Scientist: The target is a putative gamma-glutamylcyclotransferase from Sphingomonadaceae: MTRALPLFVYGTLHPRAGTQMGDWLAARLVRSEQATIPGRLYGIDGGSGWFPALLPASGDEIVRGTSCTLRLEAGDLALLDRYEGAEYRREAAAVQIASRGEVCAQVYLWRAPLPPGAPLIPGGDFLDWLRTGRRKAFSAL

The starting design is a 63-residue minibinder: SFNEAVNRIVAEYLREGARSSDEEILRLLREAVPPEDFEIAWLNFRKFASSRGQVLAAERRAQ

Where do they meet?

Colleague: The binder's third helix runs from target R82 and Y83, past F51, F138 and E87, to a loop holding P113, P115 and P116. Its first helix touches target R82 and A86. All structures and outcomes here are computed, not measured, so real binding may differ.

Scientist: In which direction do binder mutations E39D, Q54R and A58Q push predicted binding?

Colleague: Downward. The shorter D39 loses the hydrogen bond to target Q20. R54 still bonds to the target's D45 backbone but trades P115 for P116, which Q58 also touches. We keep the starting design.

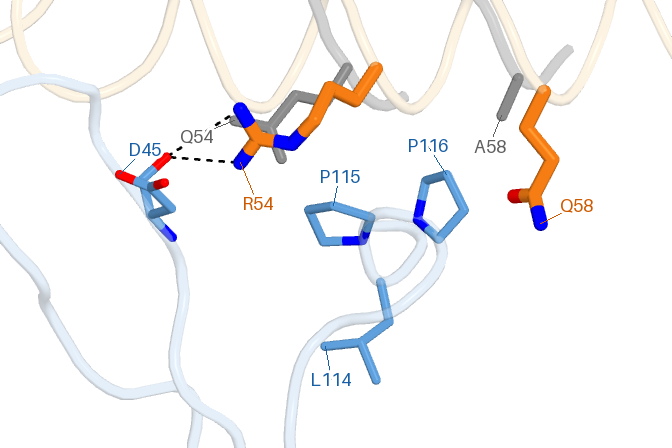
Q54R and A58Q by target D45, P115 and P116, with old side chains gray, new ones orange and target residues blue. Each close-up shows one of several predicted models, with close polar atoms joined by dashes; the description keeps to bonds found in a majority of the models.

Scientist: Is the F2R, N3T, A58N variant expected to bind worse?

Colleague: Yes, far worse, with no reliable placement on the target. Binder F2 lies against target R82, where another arginine might be repelled, but N3 and A58 also give up their places by target A86 and P116.

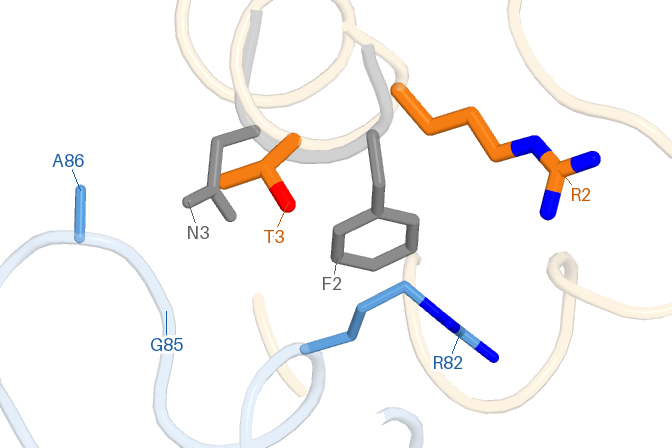
N3T and F2R near target R82, G85 and A86.

Scientist: Do N44Q, S50A and V55I cost us any predicted binding?

Colleague: No, they gain binding. The larger I55 adds target L114 to its P113 and P115 contacts, plausibly covering that nonpolar loop better. A50 stays against target G46, while Q44 keeps a backbone hydrogen bond to target Y83 and reaches G85. All three carry forward in the best design so far.

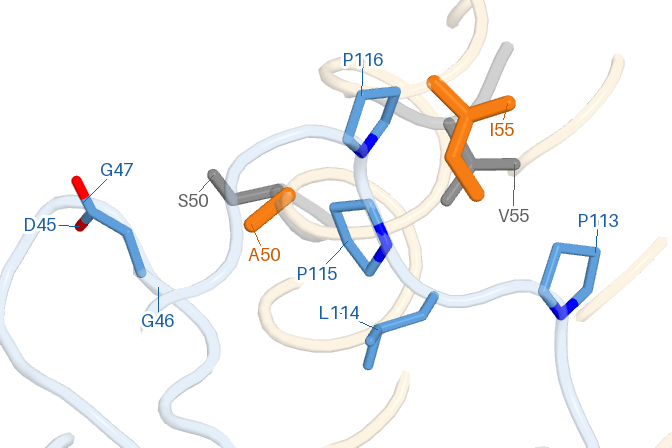
V55I and S50A beside target G46, P113, L114 and P115.

Scientist: What's the predicted verdict on K47L, F48V and Q54N?

Colleague: Unfavorable: much weaker binding, and no dependable pose. All three side chains shorten, so they may fall short of target F51 and F138, E87, and the D45 backbone, respectively.

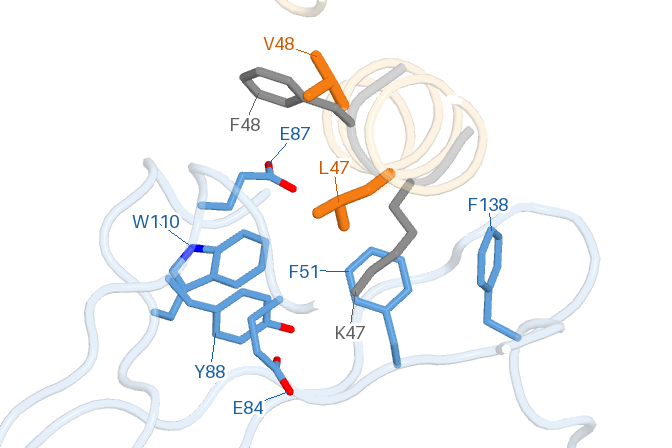
K47L and F48V, laid onto the earlier pose, near target F51, E87 and F138.

Scientist: Summarise the modelled consequence of N3I, D37W and S51F.

Colleague: Greatly reduced binding, with the placement uncertain. Tryptophan cannot replace binder D37's salt bridge to target R82, nor phenylalanine S51's hydrogen bond to target E87. Either loss could matter, as could the change beside target A86.

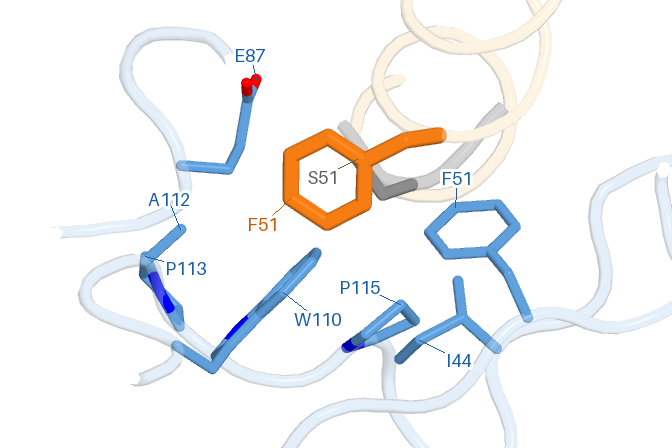
S51F near target E87, W110 and P113.

Scientist: Do L43R, R46M and K47R improve predicted recognition?

Colleague: No, it worsens. R43 adds hydrogen bonds to target Y83 but leaves F138, M46 stays on F138, and R47 gains a salt bridge to target E87. The added contacts don't explain the decline.

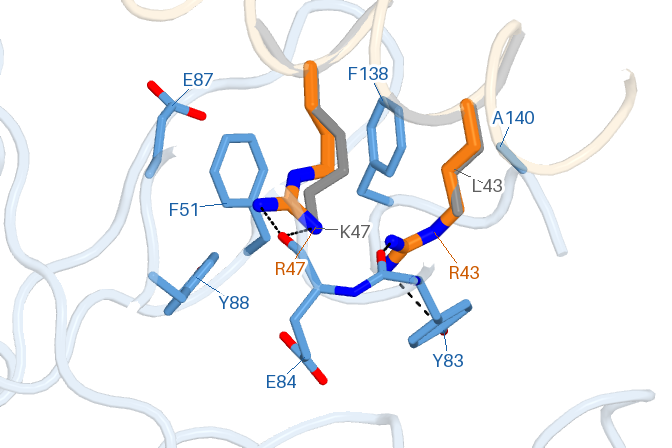
K47R and L43R among target F51, Y83, E87 and F138.

Scientist: Which way do I40V, F48M and A50V move predicted binding?

Colleague: Sharply downward. V40 exchanges target L141 for Y83, M48 only grazes target E87, and V50 remains on target G46. Looser packing, or crowding at that glycine, might contribute.

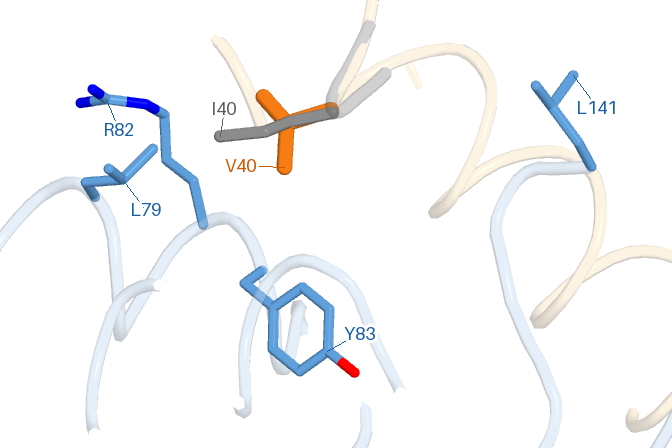
I40V near target R82, Y83 and L141.

Scientist: Should the S1D, L43N, F48R variant bind worse?

Colleague: No, it is predicted to bind better. N43 gives up leucine's packing on target Y83 and F138 but hydrogen-bonds to the L141 backbone. R48 only brushes target G85 to E87, though its charge may suit that glutamate, and D1 makes no lasting contact. Binder R46 also gains a bond to the target's S139 backbone. This becomes the best design so far.

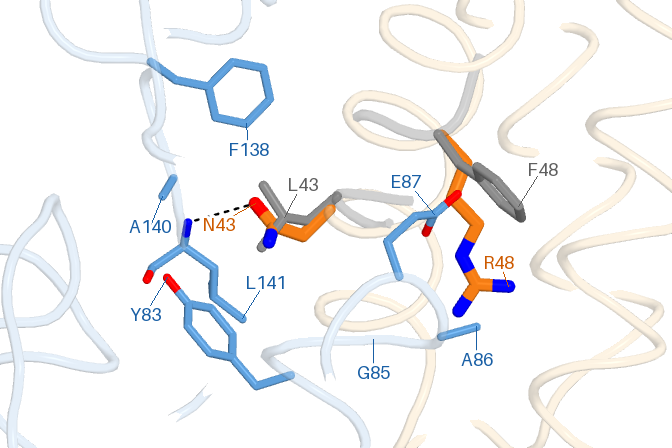
L43N and F48R near target Y83, E87 and L141.

Scientist: Is there a predicted cost to N43L, Q54L and I55F?

Colleague: Yes, much binding is lost, and the binder shifts. The leucines cannot make the side-chain hydrogen bonds that held the target backbone at L141 and D45. F55 leaves the proline loop for target D45 to G47, perhaps because its ring fits poorly.

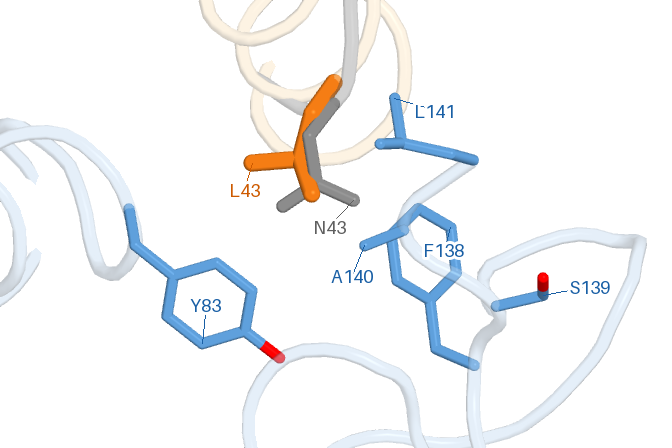
N43L by target Y83, F138, A140 and L141.

Scientist: What's the computed verdict on F2L, L26K and R61E?

Colleague: Favorable: stronger binding. L2 rests on target R82 as phenylalanine did, and binder positions 26 and 61 have no stable target contact before or after. Elsewhere, binder R48 settles against target E87 and I40 moves onto Y83. The cause may be indirect, and we carry all three forward.

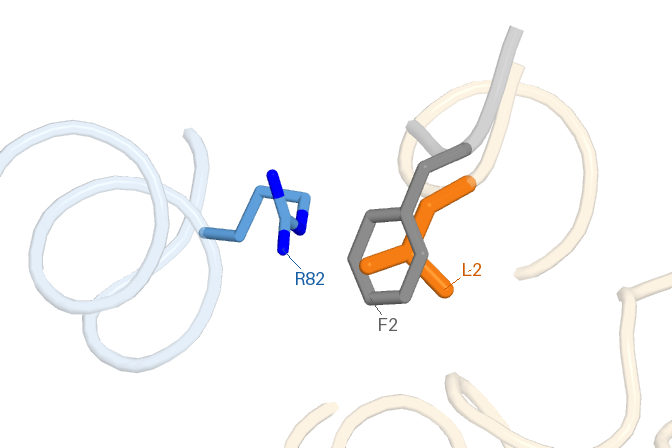
F2L beside target R82.

Scientist: Sum up the prediction for R46L, R48K and A58E.

Colleague: Much reduced binding. L46 keeps target F138 but loses the S139 backbone bond. K48 touches target E87 without arginine's salt bridge, and E58 stays on P116. Arginine's reach and hydrogen bonding may matter at both sites.

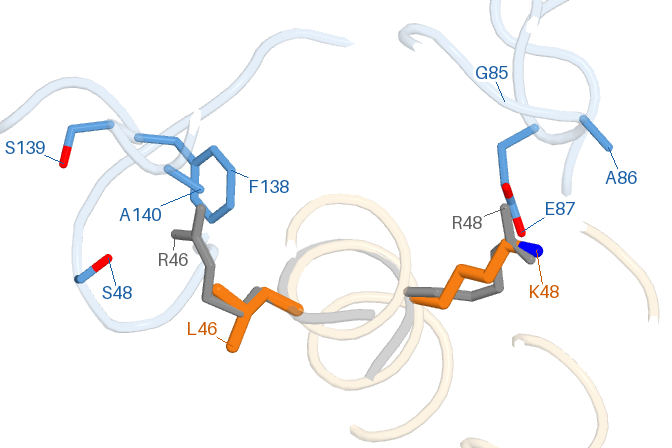
R46L and R48K near target E87, F138 and S139.

Scientist: Do R46Y, R52H and Q54W confer better recognition in the model?

Colleague: No, it becomes far worse and the pose moves. Y46 packs on target F51 and F138, and W54 on P115 and P116, but their backbone bonds to S139 and D45 disappear. So does binder R52's salt bridge to target E87. Aromatic packing seems a poor substitute.

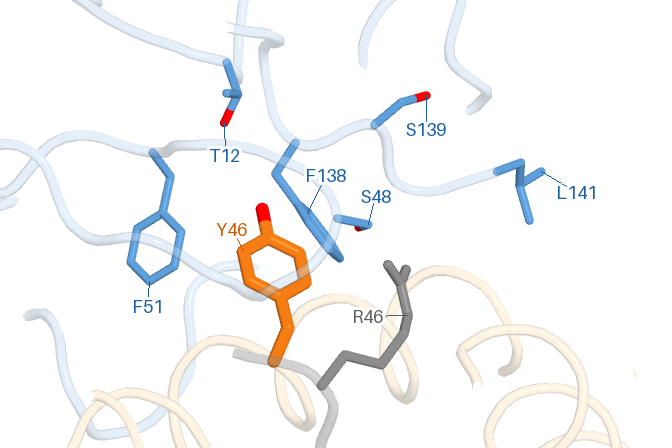
R46Y near target F51, F138 and S139.

Scientist: Where do I40D, R46Y and K47R send predicted binding?

Colleague: Far downward, leaving no trustworthy pose. D40 puts a charge where isoleucine covers target Y83, which may be costly. The other two mutations alter the side chains on target F138, and both appear in earlier weaker variants.

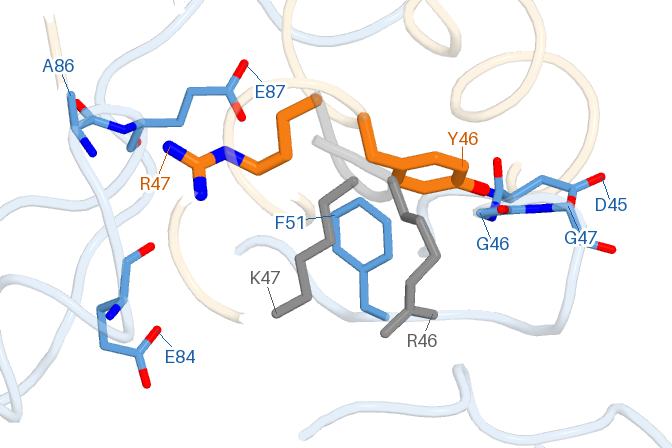
R46Y and K47R, laid onto the earlier pose, near target G46, F51 and E87.

Scientist: Is the N3W, N43S, R52K variant predicted to bind worse?

Colleague: Yes, far worse, and in a different pose. Binder position 3 moves from the edge of target A86 to W110 and the proline loop. S43 bonds to target E87 instead of L141, and K52 lacks the E87 salt bridge. Tryptophan may favor a competing arrangement.

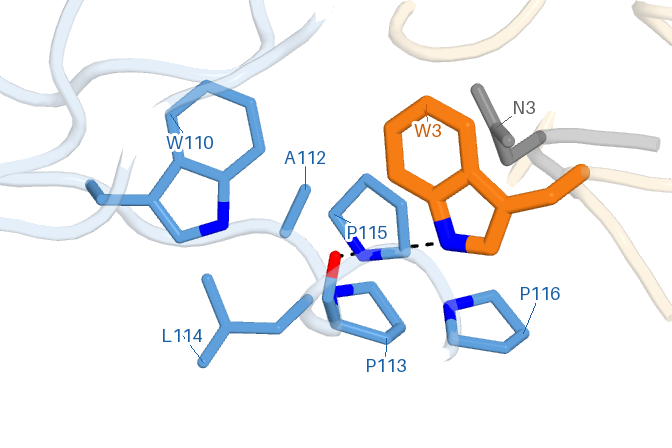
N3W by target W110, P113 and P115, with the old binder laid onto the new pose.

Scientist: Do R46H, R48E and A50Y cost anything in the prediction?

Colleague: Yes, a great deal, and no convincing pose emerges. E48 would face target E87 with like charge, Y50 might crowd target G46, and H46 may not reach the S139 backbone.

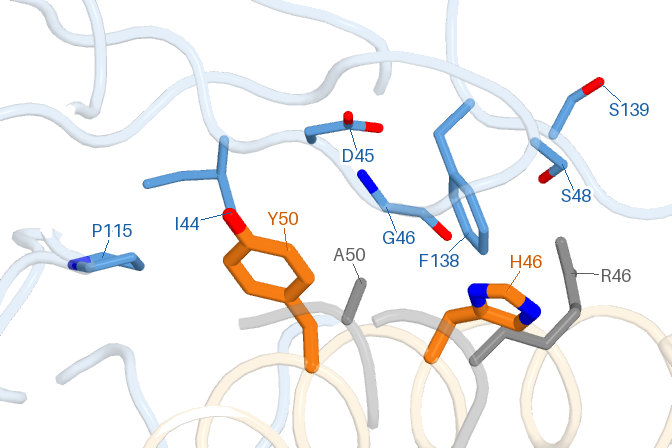
R46H and A50Y near target G46, F138 and S139.

Scientist: And the predicted verdict on E12A, N43L and S51R?

Colleague: Unfavorable: weaker binding. R51 gains a salt bridge to target E87 and a backbone bond to P113, while position 12 stays off the interface. L43 again trades the target L141 bond for packing on Y83, F138 and A140, which may outweigh those gains.

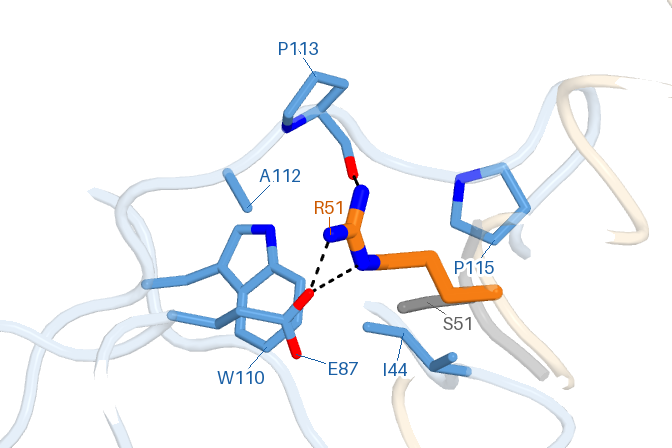
S51R among target E87, W110, P113 and P115.

Scientist: Summarise the expected effect of E39W, R48N and R52N.

Colleague: Sharply reduced binding. Neutral asparagines remove the salt bridges to target E87, a likely cost. W39 leaves target L141 for Q20, M21 and Y83, and binder N43 loses L141 too.

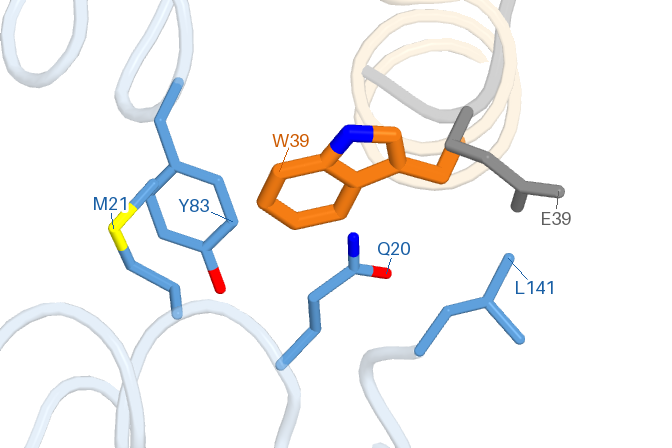
E39W near target Q20, M21, Y83 and L141.

Scientist: Do I40S, N43F and A58F improve modelled recognition?

Colleague: No, it worsens greatly. The small, polar S40 hardly reaches target Y83. F43 spreads over target Y83 and F138 to A140 but loses the L141 bond, and F58 stays on P116. Extra bulk apparently does not compensate.

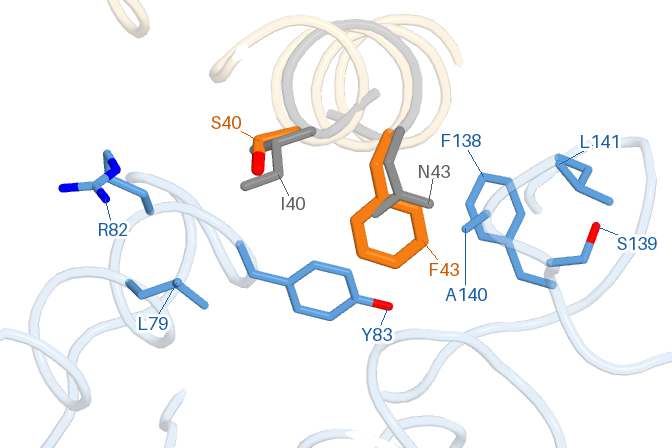
N43F and I40S near target Y83, F138 and L141.

Scientist: Which design is best overall?

Colleague: The one combining N44Q, S50A and V55I with S1D, L43N and F48R, then F2L, L26K and R61E. It is predicted to bind far better than the start, with a confidently modelled interface: DLNEAVNRIVAEYLREGARSSDEEIKRLLREAVPPEDFEIAWNQFRKRAASRGQILAAEREAQ

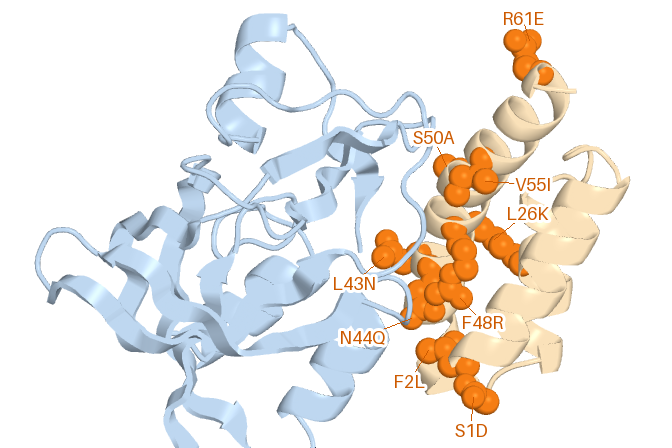
The final complex, target pale blue and binder pale orange, with side chains that differ from the start as orange spheres.

Scientist: So what does this target want from a binder?

Colleague: Mutations come in groups, so individual roles are inferred. The predictions favor complementary charges on the binder's third helix: D37 against target R82, and R48 and R52, helped by S51, around target E87. They also favor polar side chains that bond to the target's backbone: binder N43 to L141, Q44 to R82, R46 to S139 and Q54 to D45.

For packing, they favor binder I40 on target Y83, K47 against F51 and F138, I55 on the proline loop, and small alanines at 50 and 58 beside target G46 and P116. They argue against removing positive charge near target E87, making binder position 40 small and polar, or trading those backbone bonds for hydrophobic bulk, even when it adds contacts.